# Editing a nanobody against the BACK domain of At2g46260

The target was the BACK domain of At2g46260, a BTB/POZ domain-containing protein from Arabidopsis thaliana.

Target sequence: QPLTDAAKQFLASRYKDITKFHDEVMALPLAGIEAILSSDDLQIASEDAVYDFVLKWARGQYSSLEDRREILGSRLALYIRFPYMTCRKLKKV

Starting nanobody, 114 residues: DVQLQESGGGLVQAGGSLRLSCAASGSISSFYRVGWWRQAPGKEREFVARIIRGRRVSLADSVKGRFTISIDSAENTLALQMNRLKPEDTAVYYCFARDGSSYWGQGTQVTVSS

Predicted starting complex, target first:
């Protein structure tokens, strides 16, 4: 069952400052991470910091490099700014 | 620190049109996400429209077919063209820009009379 718009808005509001709620956010499933990252009202130092956080989340949720590439490149790519990232950096995720 | 200023709000009759603009202290096209939310009296803020990386447009279902969002590179503004306005569109409209942290304007009032 996909998240409702209300549930997405609740998660985005509660976890606006993702560093304050680090452990809670790290435990969220993909749908929860998508809800937070798609938010227009986010509080974190930079889009690079968003990317670093998501990379850490993906490493905790997926042990396979192939799975992490798939999640970052196809599911989450719209929600994160790859700063000066190249295909080479994505190979190291 | 990013400064955003909305303009173009006002009173308009149902069925009418209005164009909102949002000026930014930096280049509007350089922000990761830009867009509009609105808040009617007694209600939560509601998403209206956004552009991601200057190309991917999303609109709330309630405004699809009636509202258009765009970046005017020549004027360095974010615009919201609102057509076929309804009394339900009455709200304060806020411009936002996100690049890590999100920045919000002060809002501009839109009032649609029946």
């Amino acid at each position: 069952q996909p998240l409702t718009d209300a549930a997405k808005q609740f998660l985005a509001s509660r976890y606006k400052d993702i560093t304050k709620f680090h452990d809670e956010v790290m435990a969220l499933p993909l749908a929860g991470i998508e809800a937070i990252l798609s938010s227009d009202d986010l509080q974190i130092a930079s889009e690079d910091a968003v990317y670093d956080f998501v990379l850490k989340w993906a490493r905790g949720q997926y042990s396979s490099l192939e799975d992490r590439r798939e999640i970052l490149g196809s599911r989450l790519a719209l929600y994160i700014r790859f700063p000066y990232m190249t295909c080479r950096k994505l190979k190291k995720v | 620190d990013v400064q955003l200023q909305e303009s173009g709000g006002g009173l308009v009759q149902a069925g009418g049109s209005l164009r909102l603009s949002c000026a930014a202290s930096g280049s509007i096209s350089s922000f990761y996400r830009v867009g509009w939310w609105r808040q009617a009296p007694g209600k939560e803020r509601e998403f209206v429209a956004r552009i991601i990386r200057g190309r991917r447009v999303s609109l709330a279902d309630s405004v699809k077919g009636r509202f258009t969002i765009s970046i005017d590179s020549a004027e360095n503004t974010l615009a919201l063209q609102m057509n076929r306005l309804k009394p339900e569109d009455t709200a304060v409209y806020y411009c936002f820009a996100r690049d890590g942290s999100s920045y919000w304007g002060q809002g501009t009032q839109v009032t649609v009379s029946s």

The site centred on the target's Asp40 to Ser46 loop, along with Leu37, Ser38, Ser39, Glu47 and the stretch from Leu78 to Arg81. Acidic side chains and exposed backbone made much of it polar.

Residues are numbered sequentially along each chain, not by an antibody scheme, and every edit is to the nanobody. All structures and binding changes here were computed, not measured.

## 1. p.Arg98Phe

Arg98, in CDR3, formed a salt bridge with the target's Glu47, lay against Leu42 and hydrogen-bonded to the backbone of Leu37 and Ser39. With phenylalanine there, the mutant underperformed the starting design in silico. It had no reliable pose, but a phenyl ring offers neither charge nor hydrogen-bond donors, which probably explains the loss.

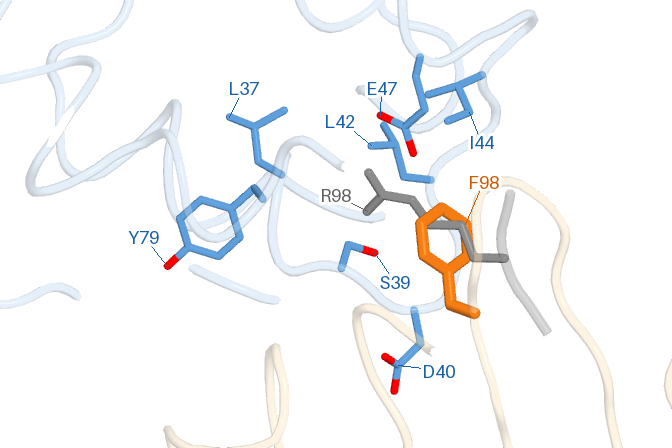
p.Arg98Phe near the target's Leu37, Ser39, Leu42 and Glu47, with the old side chain gray, the new one orange and target residues blue. Each close-up shows one of several predicted models, with close polar atoms joined by dashes; the text follows the consensus of the predictions, so the two can differ.

## 2. p.Tyr32Gln

In CDR1, Tyr32 rested against the target's Glu47, Tyr79 and Arg81 and hydrogen-bonded to the backbone from Leu78 to Ile80. Glutamine made the modelled interaction stronger, and this mutant became the working design.

Gln32 kept the contacts with Glu47, Leu78 and Tyr79 but let go of Ile80 and Arg81. Elsewhere, the binder's Arg33 gained bonds to the backbone of Leu37 and Ser39, and its Ile52 met Leu78. Arg98 lost its bond to Ser39, and Trp104 left the target's Asp41. A slimmer polar side chain may have let CDR1 settle more comfortably.

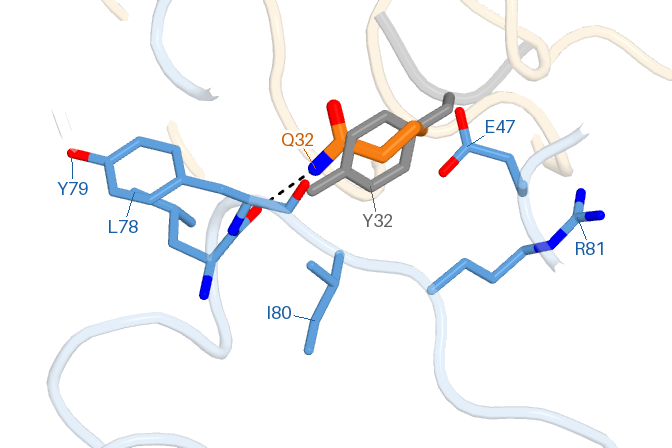
p.Tyr32Gln beside the target's Glu47 and Leu78 to Arg81.

## 3. p.Gly54Arg

Gly54, in CDR2, had no lasting contact with the target. Changing it to arginine left the nanobody far less likely to bind, by the model, and no dependable pose emerged. The contacts do not explain this, though the loop may need a backbone shape that glycine adopts easily.

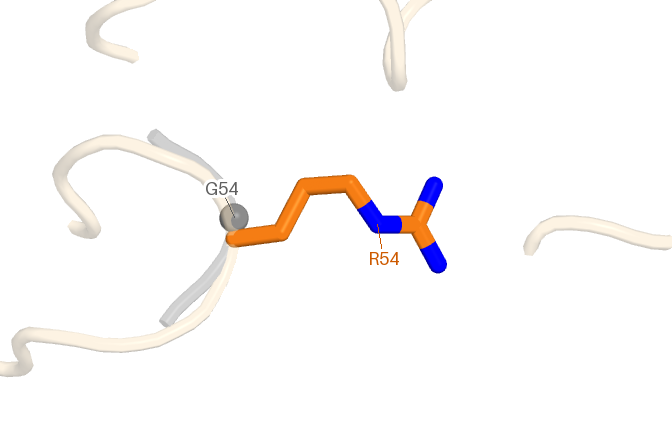
p.Gly54Arg overlaid on the earlier pose, with no target residue near enough to draw.

## 4. p.Asp99Asn

The CDR3 residue Asp99 made a salt bridge with the target's Arg81. Its neutral counterpart, asparagine, fell far below the working design in silico. The model could not place the mutant with confidence. Since the two side chains are almost the same size, the missing charge was the likely cause.

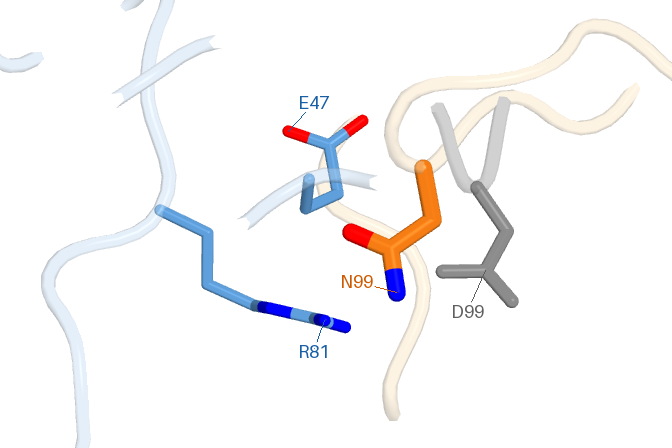
p.Asp99Asn overlaid on the earlier pose, near the target's Glu47 and Arg81.

## 5. p.Asp99Gly

Next, the same partner of the target's Arg81 was replaced by glycine. The modelled interaction became much weaker, with no settled pose. As neither an amide nor a bare backbone could stand in for aspartate, the salt bridge appeared to matter.

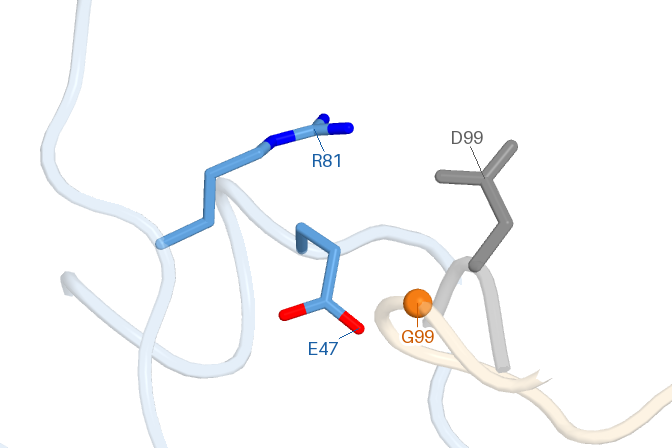
p.Asp99Gly overlaid on the earlier pose, with the target's Glu47 and Arg81.

## 6. p.Ser101Gly

Ser101, in CDR3, touched the target's Gln43 and hydrogen-bonded to the backbone of Ile44 through both its own backbone and its side chain. The glycine mutant was less likely to bind, by the model. Gly101 only grazed Ile44, and the binder's Arg98 slipped off Leu42. A second glycine beside Gly100 may have made the loop too flexible to hold its backbone pairing.

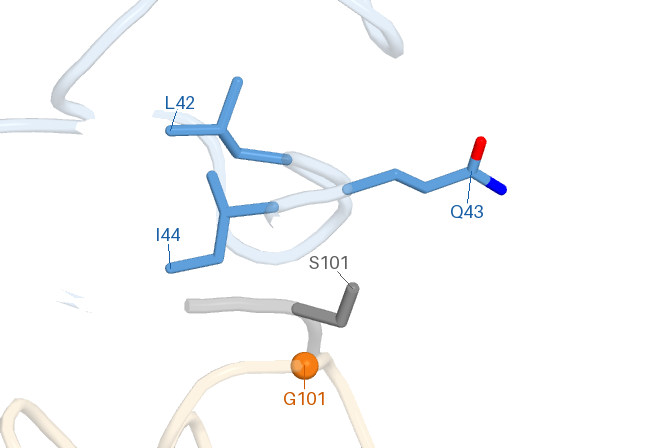
p.Ser101Gly alongside the target's Leu42, Gln43 and Ile44.

## 7. p.Phe96Leu

At the base of CDR3, Phe96 lay against the target's Asp40. Leucine underperformed by a wide margin in silico and gave no trustworthy pose. It is also hydrophobic, so the ring's size and flat shape were probably what counted, either against Asp40 or in supporting the loop.

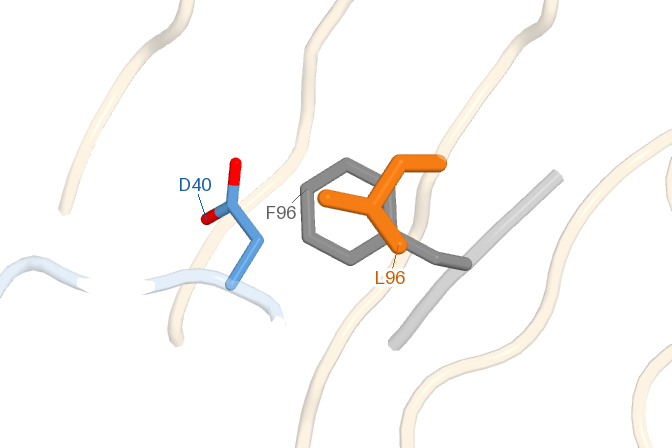
p.Phe96Leu next to the target's Asp40.

## 8. p.Gly100Ile

Gly100, in CDR3, used its backbone to hydrogen-bond with the target's Glu47. With isoleucine in its place, the modelled interaction weakened sharply and the pose was uncertain. The loop ran close to the target here and likely had no room for a side chain.

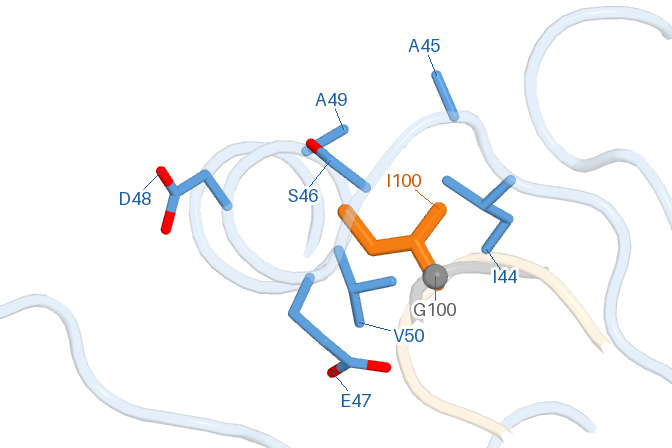
p.Gly100Ile overlaid on the earlier pose, by the target's Ile44 to Val50.

## 9. p.Ser102Glu

Further along CDR3, Ser102 touched the target's Asp41, hydrogen-bonded to the backbone of Asp40 and Leu42, and paired its own backbone with Leu42. By the model, the glutamate mutant was much less likely to bind, and it found no convincing pose. The longer side chain probably could not fit where the hydroxyl had, and the nearby aspartates may have added repulsion.

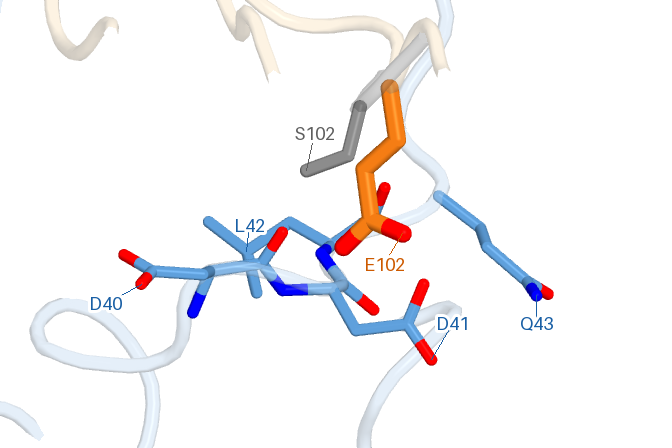
p.Ser102Glu overlaid on the earlier pose, near the target's Asp40 to Gln43.

## 10. p.Phe96Asn

This edit swapped the Phe96 ring, which rested on the target's Asp40, for asparagine. The mutant underperformed badly in silico, leaving its placement unresolved. An amide could in principle hydrogen-bond to aspartate, but the result, like that for leucine, suggested a need for aromatic bulk.

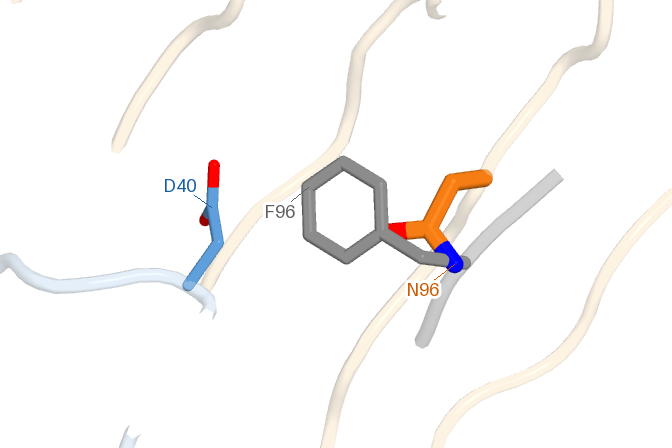
p.Phe96Asn and the target's Asp40.

## 11. p.Arg33Asn

In the working design, Arg33 of CDR1 formed a salt bridge with the target's Asp40 and hydrogen-bonded to the backbone from Leu37 to Ser39. Asparagine made the modelled interaction far weaker. No reliable pose resulted, presumably because a short, neutral side chain could neither reach that backbone nor balance the acid.

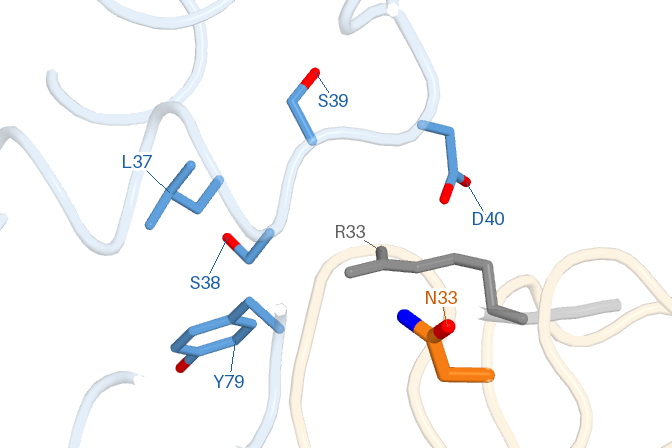
p.Arg33Asn facing the target's Leu37 to Asp40.

## 12. p.Gly100Arg

Arginine was tried at Gly100, whose backbone bonded to the target's Glu47. Binding became far less likely, by the model, and the complex had no clear arrangement. Even a charge complementary to Glu47 did not help, pointing again to limited space or a backbone shape suited to glycine.

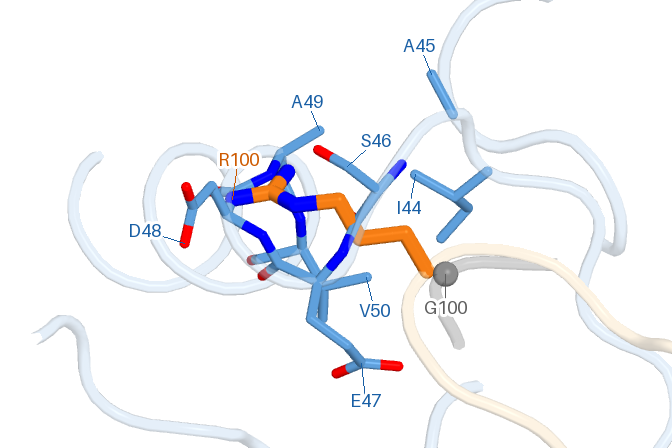
p.Gly100Arg overlaid on the earlier pose, by the target's Ile44 to Val50.

## 13. p.Arg50Tyr

Arg50, in CDR2, was also salt-bridged to the target's Asp40. The tyrosine mutant greatly underperformed the working design in silico and could not be confidently placed. Tyrosine can donate a hydrogen bond, but Asp40 apparently favored a positive charge here, even with the binder's Arg33 still present.

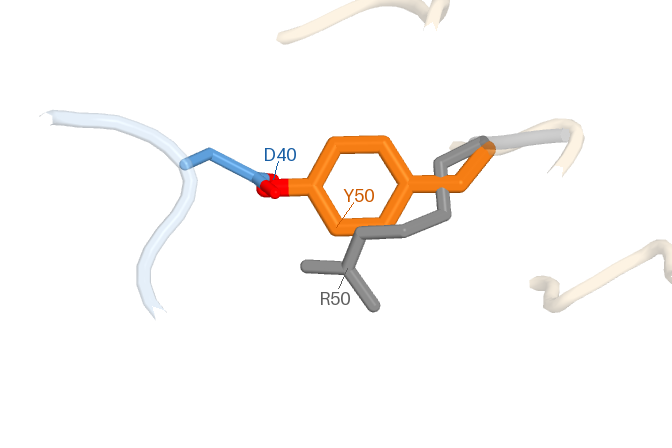
p.Arg50Tyr overlaid on the earlier pose, opposite the target's Asp40.

## 14. p.Ser102Gln

Ser102, nestled against the target's Asp40, Asp41 and Leu42, was changed to glutamine. The modelled interaction was much weaker, without a dependable pose. Glutamine is neutral, so repulsion alone could not account for both substitutions here. Excess length and loss of the close-fitting hydroxyl seemed the better explanation.

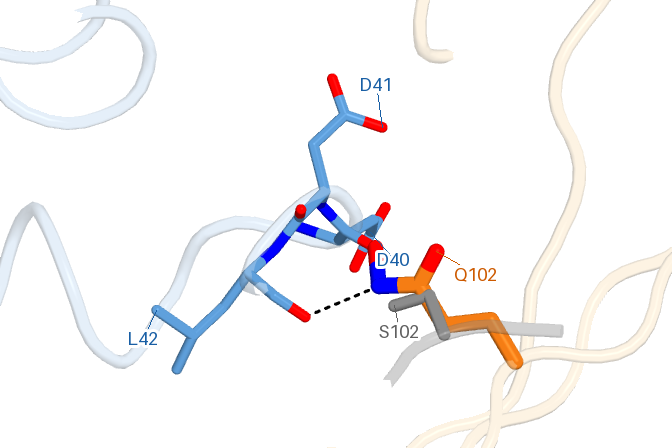
p.Ser102Gln beside the target's Asp40, Asp41 and Leu42.

## 15. p.Arg33Ser

Serine replaced Arg33, which spanned the target's Leu37 to Asp40 with hydrogen bonds and a salt bridge. This mutant was far less likely to bind, by the model, and its pose stayed uncertain. As with asparagine, polarity seemed insufficient without arginine's reach and charge.

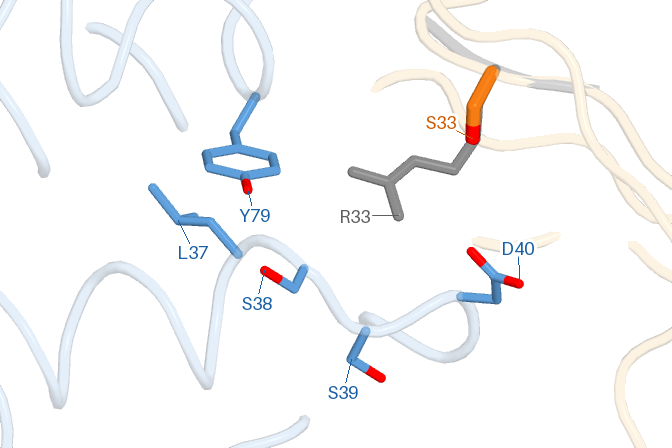
p.Arg33Ser overlaid on the earlier pose, facing the target's Leu37 to Asp40.

## 16. p.Gly100Val

Valine went in at Gly100, the backbone partner of the target's Glu47. In silico it underperformed heavily, yielding no credible pose. Though smaller than isoleucine or arginine, it probably still crowded the target or strained the loop.

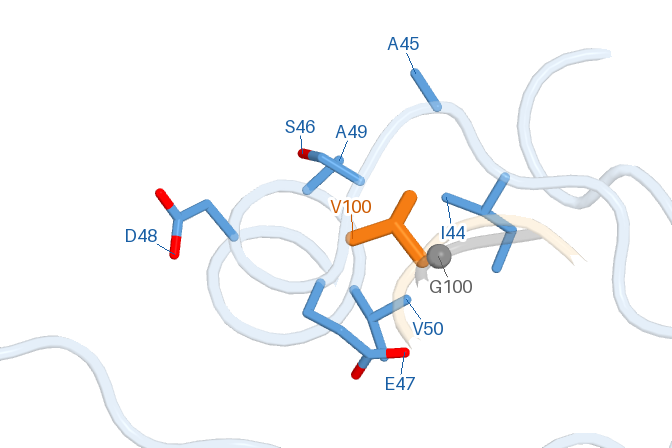
p.Gly100Val overlaid on the earlier pose, by the target's Ile44 to Val50.

## 17. p.Ser101Arg

Ser101, which touched the target's Gln43 and hydrogen-bonded to Ile44, was changed to arginine. The modelled interaction became far stronger, and the edit joined the working design.

Arg101 kept only the backbone pairing with Ile44, so the serine hydroxyl was evidently dispensable. In the binder, Gly100 gained a backbone bond to Ile44, Trp104 again hydrogen-bonded to Asp41, and Arg33 pressed against Asp40 while losing its bond to Ser39. Arg53 lost contact with Leu78.

No direct contact of the new side chain explains the gain. Arginine may have steadied the loop where glycine loosened it, and its charge may suit this acidic surface at a distance.

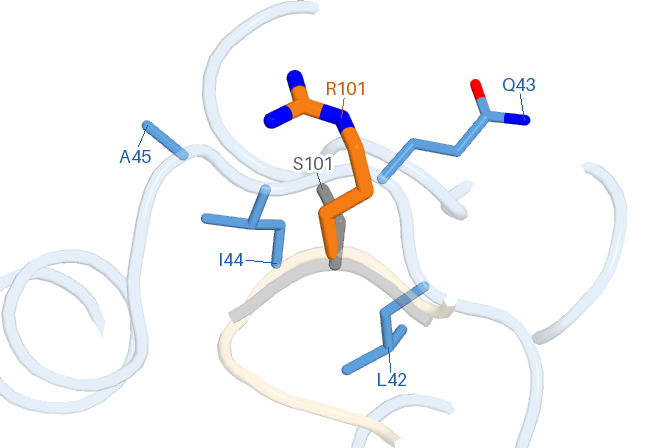
p.Ser101Arg alongside the target's Leu42 to Ala45.

## The final design

The best design was p.Tyr32Gln/p.Ser101Arg. It far outperformed the starting nanobody in silico, although its predicted interface was only moderately confident.

Final sequence: DVQLQESGGGLVQAGGSLRLSCAASGSISSFQRVGWWRQAPGKEREFVARIIRGRRVSLADSVKGRFTISIDSAENTLALQMNRLKPEDTAVYYCFARDGRSYWGQGTQVTVSS

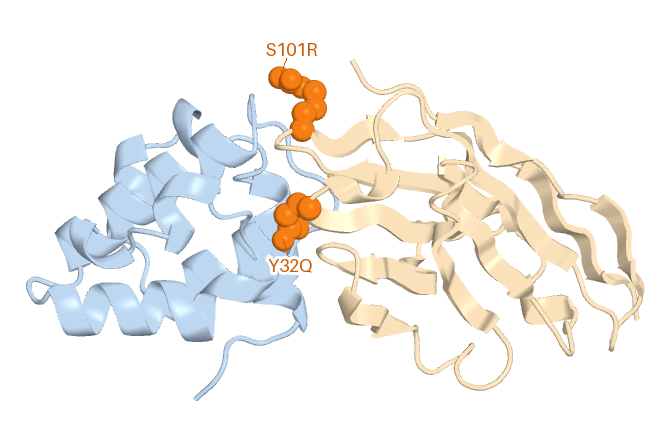
The final complex, with the target pale blue, the binder pale orange and the side chains from p.Tyr32Gln/p.Ser101Arg as orange spheres.

## What this target wants from a binder

The predictions favored surrounding the target's Asp40 with the binder's Arg33, Arg50 and aromatic Phe96, accompanied by Trp37, which was never edited. They also favored Arg98 opposite the target's Glu47 and Asp99 opposite its Arg81.

Binder positions 100 to 102 followed the backbone of the target's loop. The model preferred glycine at 100, arginine at 101 and a small serine at 102. At 32, glutamine suited the edge around the target's Leu78 and Tyr79 better than tyrosine.

By these predictions, the changes to avoid are neutralizing the salt bridges, removing the ring at 96, adding bulk at 100 or 102, and putting glycine at 101. Gly54 also seemed best left alone, despite having no steady contact with the target.